The target was N-acetylmuramoyl-L-alanine amidase from Alphaproteobacteria.

Target sequence: MITPPFALTVRWHPSPNHGPRPRAVDTLVLHYTGMPTPASALERMCDPQAEVSAHYMVDEDGSVLHLVAEDRRAWHAGVSEWRGEGDLNSRSIGVEIVNPGHEFGYRPFPAIQMQAVIALCQQILARHPAITPCRIVAHADIAPSRKEDPGELFDWPLLAAAGVGFFPSEADLRAVAPVADGDVAGCLARLGYPLRPVATDGRVGGGGVEKALIAFQRRYCPTNLSGQADLPTRQMLAAVEKGLSSC

Starting minibinder sequence: MKKYSVTKEEIELNEDLTAEVIKSKRENKVLIAYSLFLPDGTYKIPYGFYVKEDEADEKFEELKEWLKEEYGN

Predicted complex (target, then binder):
Amino acid sequence: MITPPFALTVRWHPSPNHGPRPRAVDTLVLHYTGMPTPASALERMCDPQAEVSAHYMVDEDGSVLHLVAEDRRAWHAGVSEWRGEGDLNSRSIGVEIVNPGHEFGYRPFPAIQMQAVIALCQQILARHPAITPCRIVAHADIAPSRKEDPGELFDWPLLAAAGVGFFPSEADLRAVAPVADGDVAGCLARLGYPLRPVATDGRVGGGGVEKALIAFQRRYCPTNLSGQADLPTRQMLAAVEKGLSSC
Amino acid sequence: MKKYSVTKEEIELNEDLTAEVIKSKRENKVLIAYSLFLPDGTYKIPYGFYVKEDEADEKFEELKEWLKEEYGN
């Protein structure tokens, strides 16, 4: 129990892209980089003109760079909302997981990379007790109209097995009735999804029930990205809401 | 009682190595984790592990003693 079999090595690599935090950390946001190479992602997150960053970058070989101190606001979430509150940058830790993404060649996340993600997330959760299971989210969850990351190939069940977030078991699914058609939007809102635009300027973050359902399906129903409230999706919605009810 | 809380301790293991050890209550379990800070600006983080609340203090003390034995002068 005392000697763990795996130890992640993290290197400090400071980005200039950060600001003061007006709020305590209570959210963990997982991203993929969505850039052709890890070097291009790193260059962007360290370029003061780009005005983007994250706290950590996790490369495909499992190496980790620590870019922004956790007590500083990194610039990763963009226009965003979760559980009725906006400006997720001010209250979150952002982890960028190297993957070219849907634009540049979306592919599975290597096992060694996922091992690093787990160790890193466990450390973050240990330091930040306010990050409850309902505040461990995808970028797609908090900005469903404009973001897809970390996408449907990201192994949320593996993270949940390591105590990072919640994912329903088969027993959890069997223990609930599906959400009724008329309550789907309400369920998504109670889970935290923005159902209307976070901003009204054509680059909207909410996008309505369909966009929220696609984001939910990427995480919880990854083989079915229909954006429709079909029976399996409505059953998963019920199981997830029940599993997160103590939040 | 709070469902979530944290205790952190810093341990200077030797002149070049410092540990931060964390006991973090998360609902009905406790996450125990640590980091080893090196002089070159890197640090090591093993997997954390969850224990039952009534085992947490013992496991936390065992971890601290193991670190002192393994890395201490």

Every structure and binding outcome here was computed, and none was measured in an experiment.

## Round 1: Positions 4 and 27

Changing the binder's tyrosine 4 to leucine and glutamate 27 to proline gave a stronger predicted binder than the starting design. Both sat in loops. Leu4 kept contact with the target's Pro129 and traded Thr132 for Ala130, while Pro27 gave up a hydrogen bond to the target's Ser246. Leucine may have suited that nonpolar patch, but neither change was tried alone. This variant became the current lead.

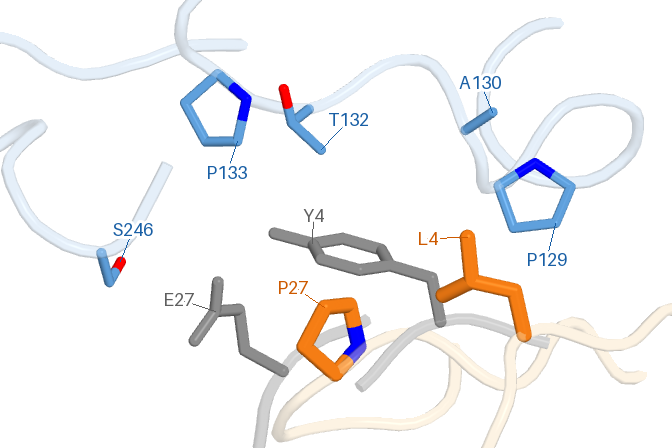
Tyrosine 4 to leucine and glutamate 27 to proline near the target's Pro129, Ala130 and Ser246, with old side chains gray, new ones orange and target residues blue. Each close-up shows one of several predicted models, with close polar atoms joined by dashes; the discussion ignores those that don't recur across predictions.

## Round 2: Positions 26 and 45

Arginine 26 to glutamate with isoleucine 45 to lysine seemed to diminish predicted affinity sharply, leaving no reliable bound arrangement. The binder's Arg26 had hydrogen-bonded to the target's backbone at Leu125 and Ile131, which glutamate cannot do with carbonyl oxygens. Its Ile45 had nestled against the target's Leu8, Val10 and Ala119, a greasy setting for a charge. Either change could have been responsible.

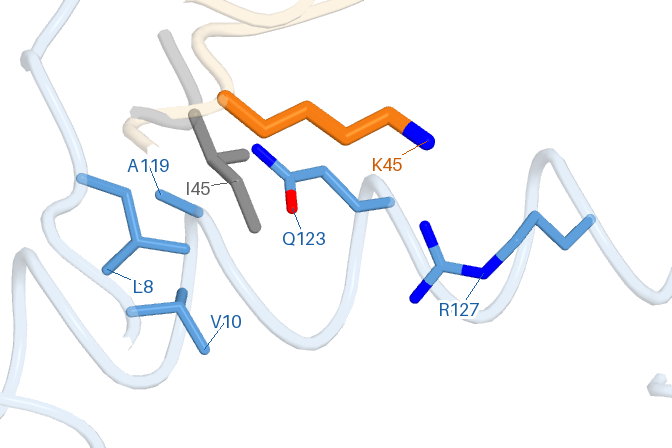
Isoleucine 45 to lysine, with the target's Leu8, Val10, Ala119 and Gln123.

## Round 3: Positions 8 and 43

Lysine 8 to glutamate with tyrosine 43 to alanine hurt predicted binding badly. The binder's Lys8 had only grazed the target. Its Ala43 kept the backbone pairing with the target's Val10 but lost the side-chain contact there and the hydrogen bond to His66, making the missing tyrosine the likelier cause.

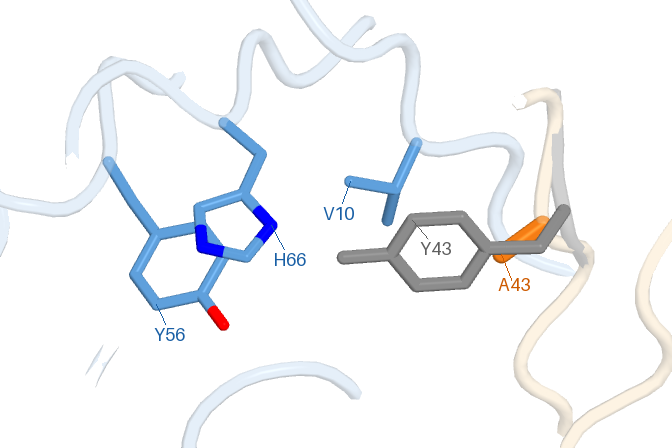
Tyrosine 43 to alanine, with the target's Val10, Tyr56 and His66.

## Round 4: Positions 33, 42 and 44

Together, alanine 33 to valine, threonine 42 to serine and lysine 44 to isoleucine strengthened the modelled interaction. On the binder's third strand, Val33 rested against the target's helical Gln123 and Ala126, which alanine had scarcely reached. On the fourth, Ser42 still met the target's Arg11, while Ile44 lost a hydrogen bond to Thr9. The binder's Tyr50 also gained a hydrogen bond to the target's Ala162 backbone.

Valine plausibly filled a gap, though the credit could not be divided. All three changes joined the current lead.

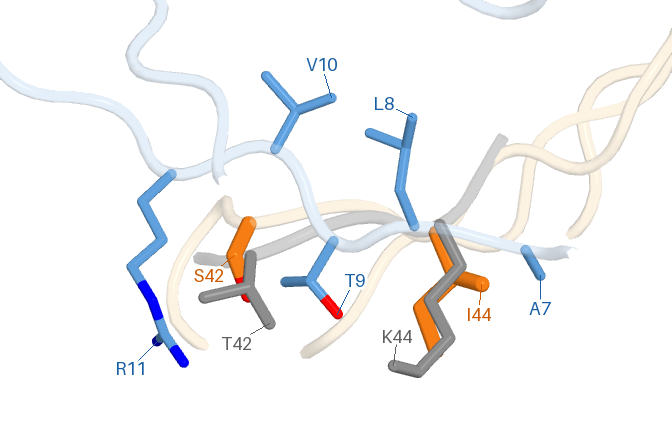
Lysine 44 to isoleucine and threonine 42 to serine, with the target's Ala7 through Arg11.

## Round 5: Positions 44 and 63

By the model's reckoning, isoleucine 44 to glutamate with leucine 63 to isoleucine bound about as well as the current lead, which stayed. Either side chain at binder position 44 only brushed the target's strand, perhaps explaining why a charge was tolerated. Ile63, in the binder's helix, reached the target's Ile2 without evident benefit.

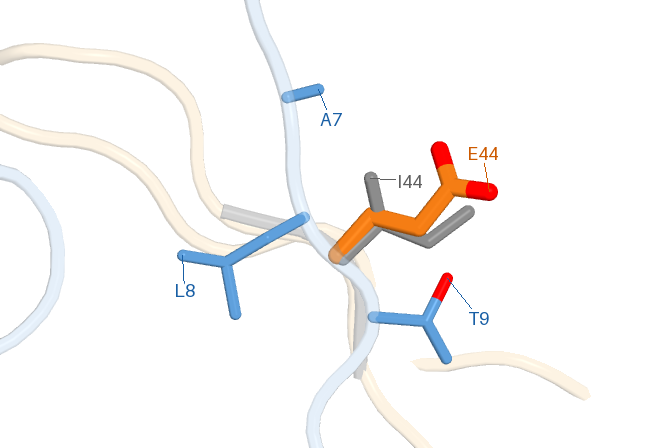
Isoleucine 44 to glutamate, with the target's Ala7, Leu8 and Thr9.

## Round 6: Positions 49 and 62

In this model, phenylalanine 49 to isoleucine with glutamate 62 to leucine left binding about the same, and neither was kept. The binder's Ile49 lost the ring's contact with the target's Ile2, suggesting that contact was dispensable. Position 62, in the binder's helix, made no lasting contact either way.

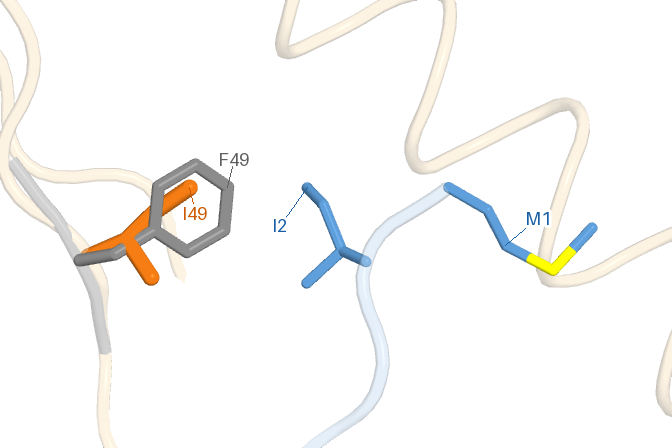
Phenylalanine 49 to isoleucine, with the target's Met1 and Ile2.

## Round 7: Positions 31 and 35

The leucine 31 to valine and serine 35 to tryptophan variant, set against the current lead, was a far weaker predicted binder. On the binder's third strand, Leu31 had spanned the target's Gln122, Leu125 and Ala126, whereas the shorter valine reached only Ala126. Tryptophan added bulk but little contact. Lost reach probably mattered, though the large ring may have contributed.

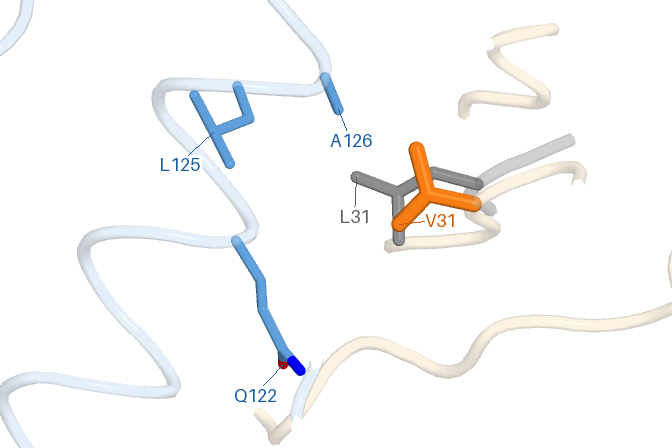
Leucine 31 to valine, with the target's Gln122, Leu125 and Ala126.

## Round 8: Positions 43, 45 and 50

Tyrosine 43 to arginine, isoleucine 45 to leucine and tyrosine 50 to alanine seemed to lower predicted affinity greatly. The binder's Arg43 lost the hydrogen bond to the target's His66 and put a positive charge near its Arg127. Leu45 lost side-chain contact with the target's Leu8 and Ala119, and Ala50 gave up hydrogen bonds to the target's Ala162 and Gly163 backbone. Each was a plausible cost.

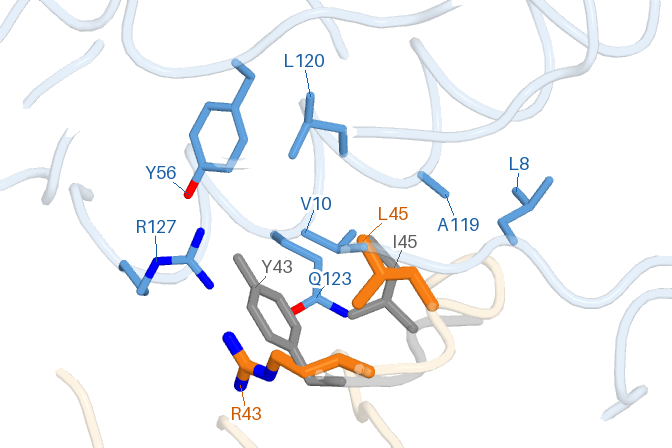
Isoleucine 45 to leucine and tyrosine 43 to arginine, with the target's Leu8, Val10, Ala119 and Arg127.

## Round 9: Positions 46 and 49

Proline 46 to tyrosine with phenylalanine 49 to tyrosine was roughly neutral for predicted binding, so the current lead stood. The binder's Tyr46 leaned on the target's Ala7 and made a backbone hydrogen bond to Gln123, while Tyr49 lost touch with the target's Ile2. New contacts did not guarantee a gain.

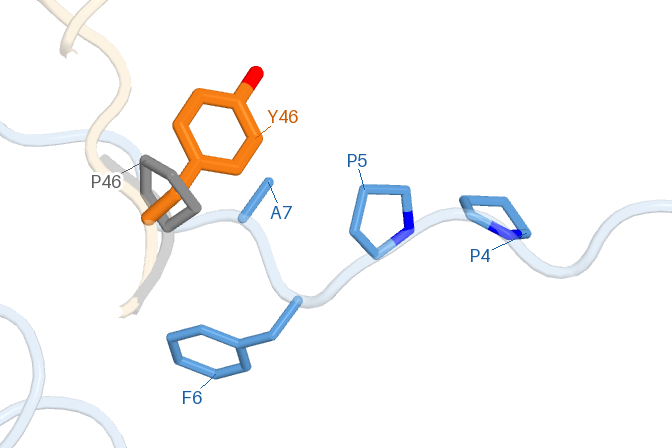
Proline 46 to tyrosine, with the target's Pro4 through Ala7.

## Round 10: Positions 31, 45 and 49

Leucine 31 to isoleucine, isoleucine 45 to leucine and phenylalanine 49 to methionine weakened the modelled interaction. The binder's Ile31 missed the target's Leu125, Leu45 missed its Ala119 and Leu120, and Met49 missed its Ile2. Leucine and isoleucine differ only in branching, so shape seemed to matter as well as greasiness.

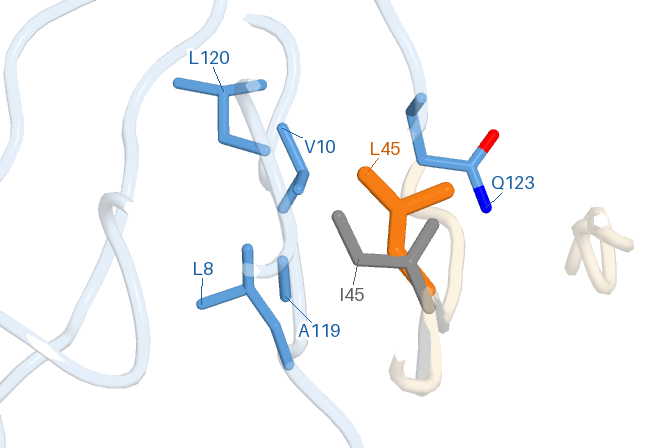
Isoleucine 45 to leucine, with the target's Leu8, Val10, Ala119 and Leu120.

## Round 11: Positions 48 and 62

By the model's reckoning, glycine 48 to proline with glutamate 62 to aspartate bound far more weakly than the current lead. In a binder loop, Gly48 had made a backbone hydrogen bond to the target's Gln122. Proline, which is rigid and lacks an amide hydrogen, touched that residue without the bond. The binder's Arg26 also lost its bonds to the target's Pro129 and Ile131. With position 62 still out of contact, proline was the likelier cause.

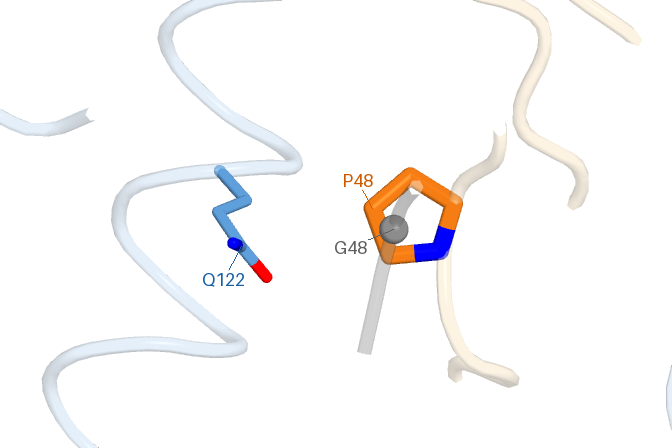
Glycine 48 to proline, with the target's Gln122.

## Round 12: Positions 4, 45 and 62

In this model, leucine 4 to methionine, isoleucine 45 to methionine and glutamate 62 to phenylalanine left the binder worse at binding. Binder positions 4 and 62 made no lasting contact before or after. Met45 kept most of isoleucine's neighbours but lost the target's Ala119, a small difference that only partly explained the decline.

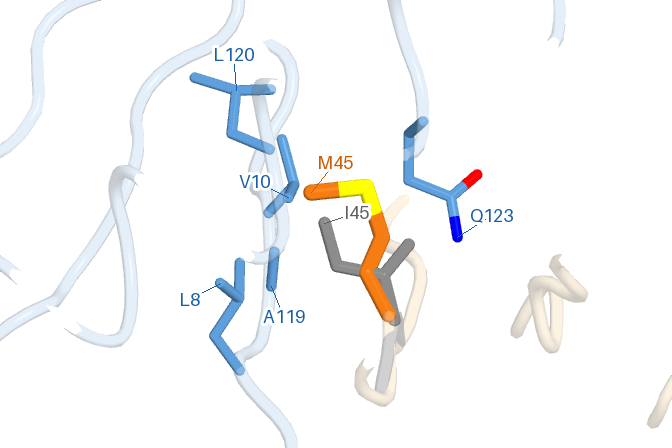
Isoleucine 45 to methionine, with the target's Leu8, Val10, Ala119 and Leu120.

## Round 13: Positions 33, 46 and 47

The variant with valine 33 to isoleucine, proline 46 to isoleucine and tyrosine 47 to arginine was predicted to bind far more weakly than the current lead. Both new isoleucines gained contacts. The binder's loop residue Tyr47, however, had lain among the target's Pro4, Phe6, Gln115, Ile118 and Ala119, and arginine retained only Phe6, adding a backbone bond there. Removing the ring from this largely nonpolar pocket probably cost the most.

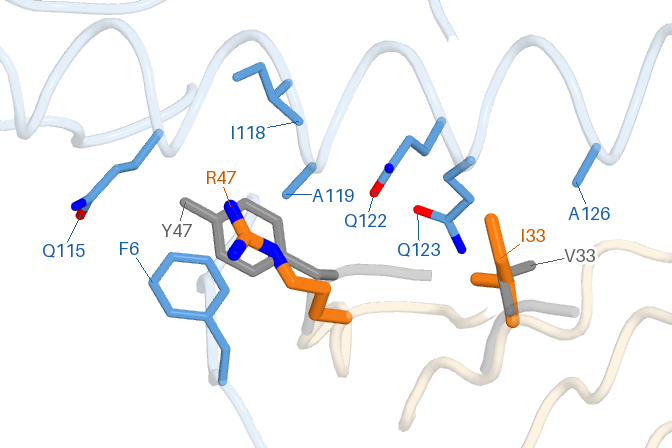
Tyrosine 47 to arginine and valine 33 to isoleucine, with the target's Phe6, Ile118, Ala119 and Gln122.

## Round 14: Positions 22 and 45

Isoleucine 22 to aspartate with isoleucine 45 to leucine seemed to cut predicted affinity severely, and no dependable complex emerged. On the binder's second strand, Ile22 had covered the target's Ala126. Earlier Leu45 variants had still docked, which cast suspicion on placing a charge against that methyl group.

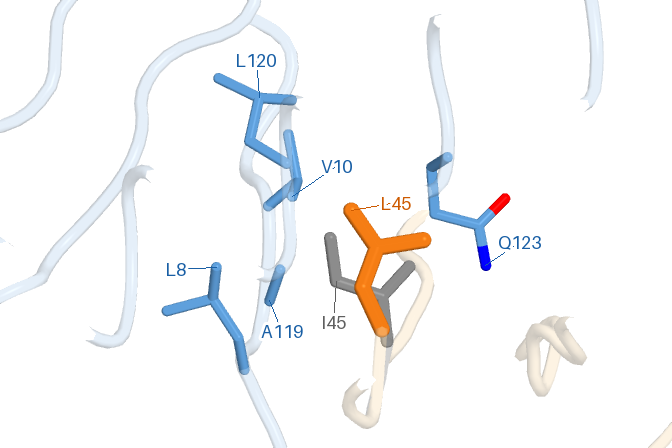
Isoleucine 45 to leucine, with the target's Leu8, Val10, Ala119 and Leu120.

## Round 15: Positions 22, 26 and 49

Isoleucine 22 to leucine, arginine 26 to glutamine and phenylalanine 49 to proline hurt predicted binding greatly. The binder's Leu22 shifted from the target's Ala126 to Arg127. The shorter, uncharged Gln26 bonded to the target's backbone at Leu125 instead of Pro129 and Ile131. Pro49 lost the target's Ile2 and may also have distorted the binder's fifth strand.

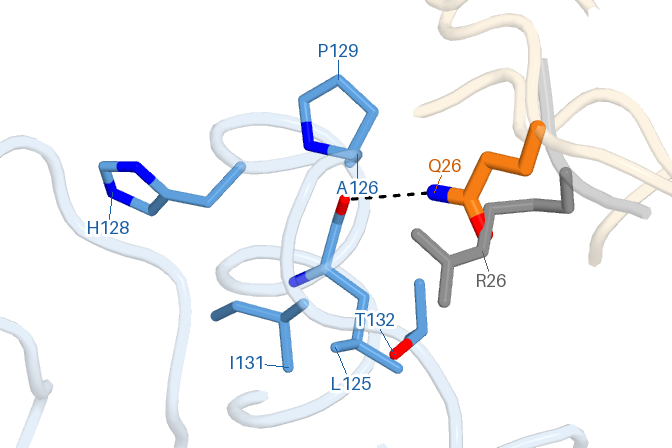
Arginine 26 to glutamine, with the target's Leu125, Pro129 and Ile131.

## Round 16: Positions 22 and 45

Isoleucine 22 to phenylalanine with isoleucine 45 to methionine weakened the modelled interaction. The binder's Phe22 left the target's Ala126 for Arg127, and Met45 again missed the target's Ala119. Isoleucine's compact branching may have fitted both sites better.

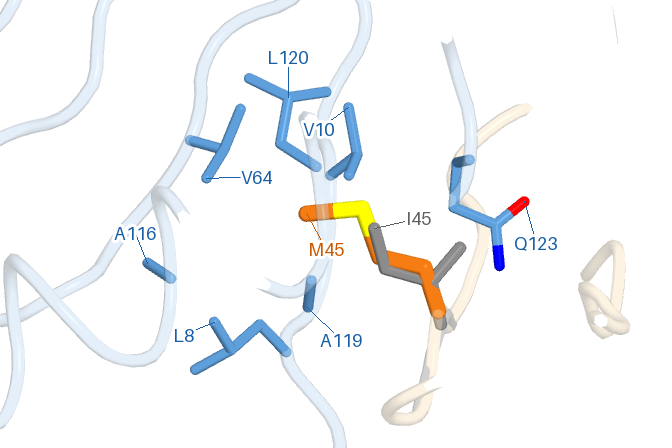
Isoleucine 45 to methionine, with the target's Leu8, Val10, Ala119 and Leu120.

## What the target wants

The best design came from round 4 and carried Leu4, Pro27, Val33, Ser42 and Ile44. Its interface was confidently modelled, and it was predicted to bind far better than the start.

Final sequence: MKKLSVTKEEIELNEDLTAEVIKSKRPNKVLIVYSLFLPDGSYIIPYGFYVKEDEADEKFEELKEWLKEEYGN

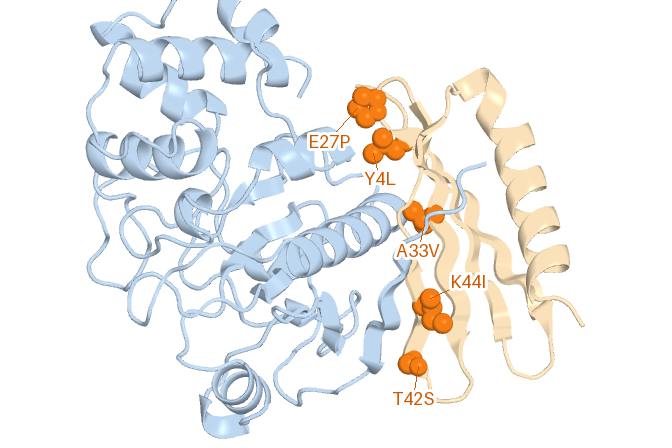
The final complex, with the target pale blue, the binder pale orange and side chains that differ from the start as orange spheres.

The predictions favored a binder strand paired with the target's Leu8 and Val10, with tyrosine at 43 reaching the target's His66 and isoleucine at 45 reaching its Ala119 and Leu120. Against the target's helix around Ala126, they favored closely fitted nonpolar side chains: the binder's Ile22, Leu31 and Val33. They also favored the binder's Tyr47 in the pocket by the target's Phe6, Gly48 bonding to the target's Gln122, and Arg26 and Tyr50 bonding to the target's backbone. Binder positions 44, 46, 49, 62 and 63 tolerated some variation.

Since changes always came in groups, these preferences were inferences. The predictions argued against charges at binder positions 22, 43, 45 and 47, replacing Arg26, proline at 48, trimming the interface tyrosines, and even similar nonpolar substitutes at 22, 31 and 45.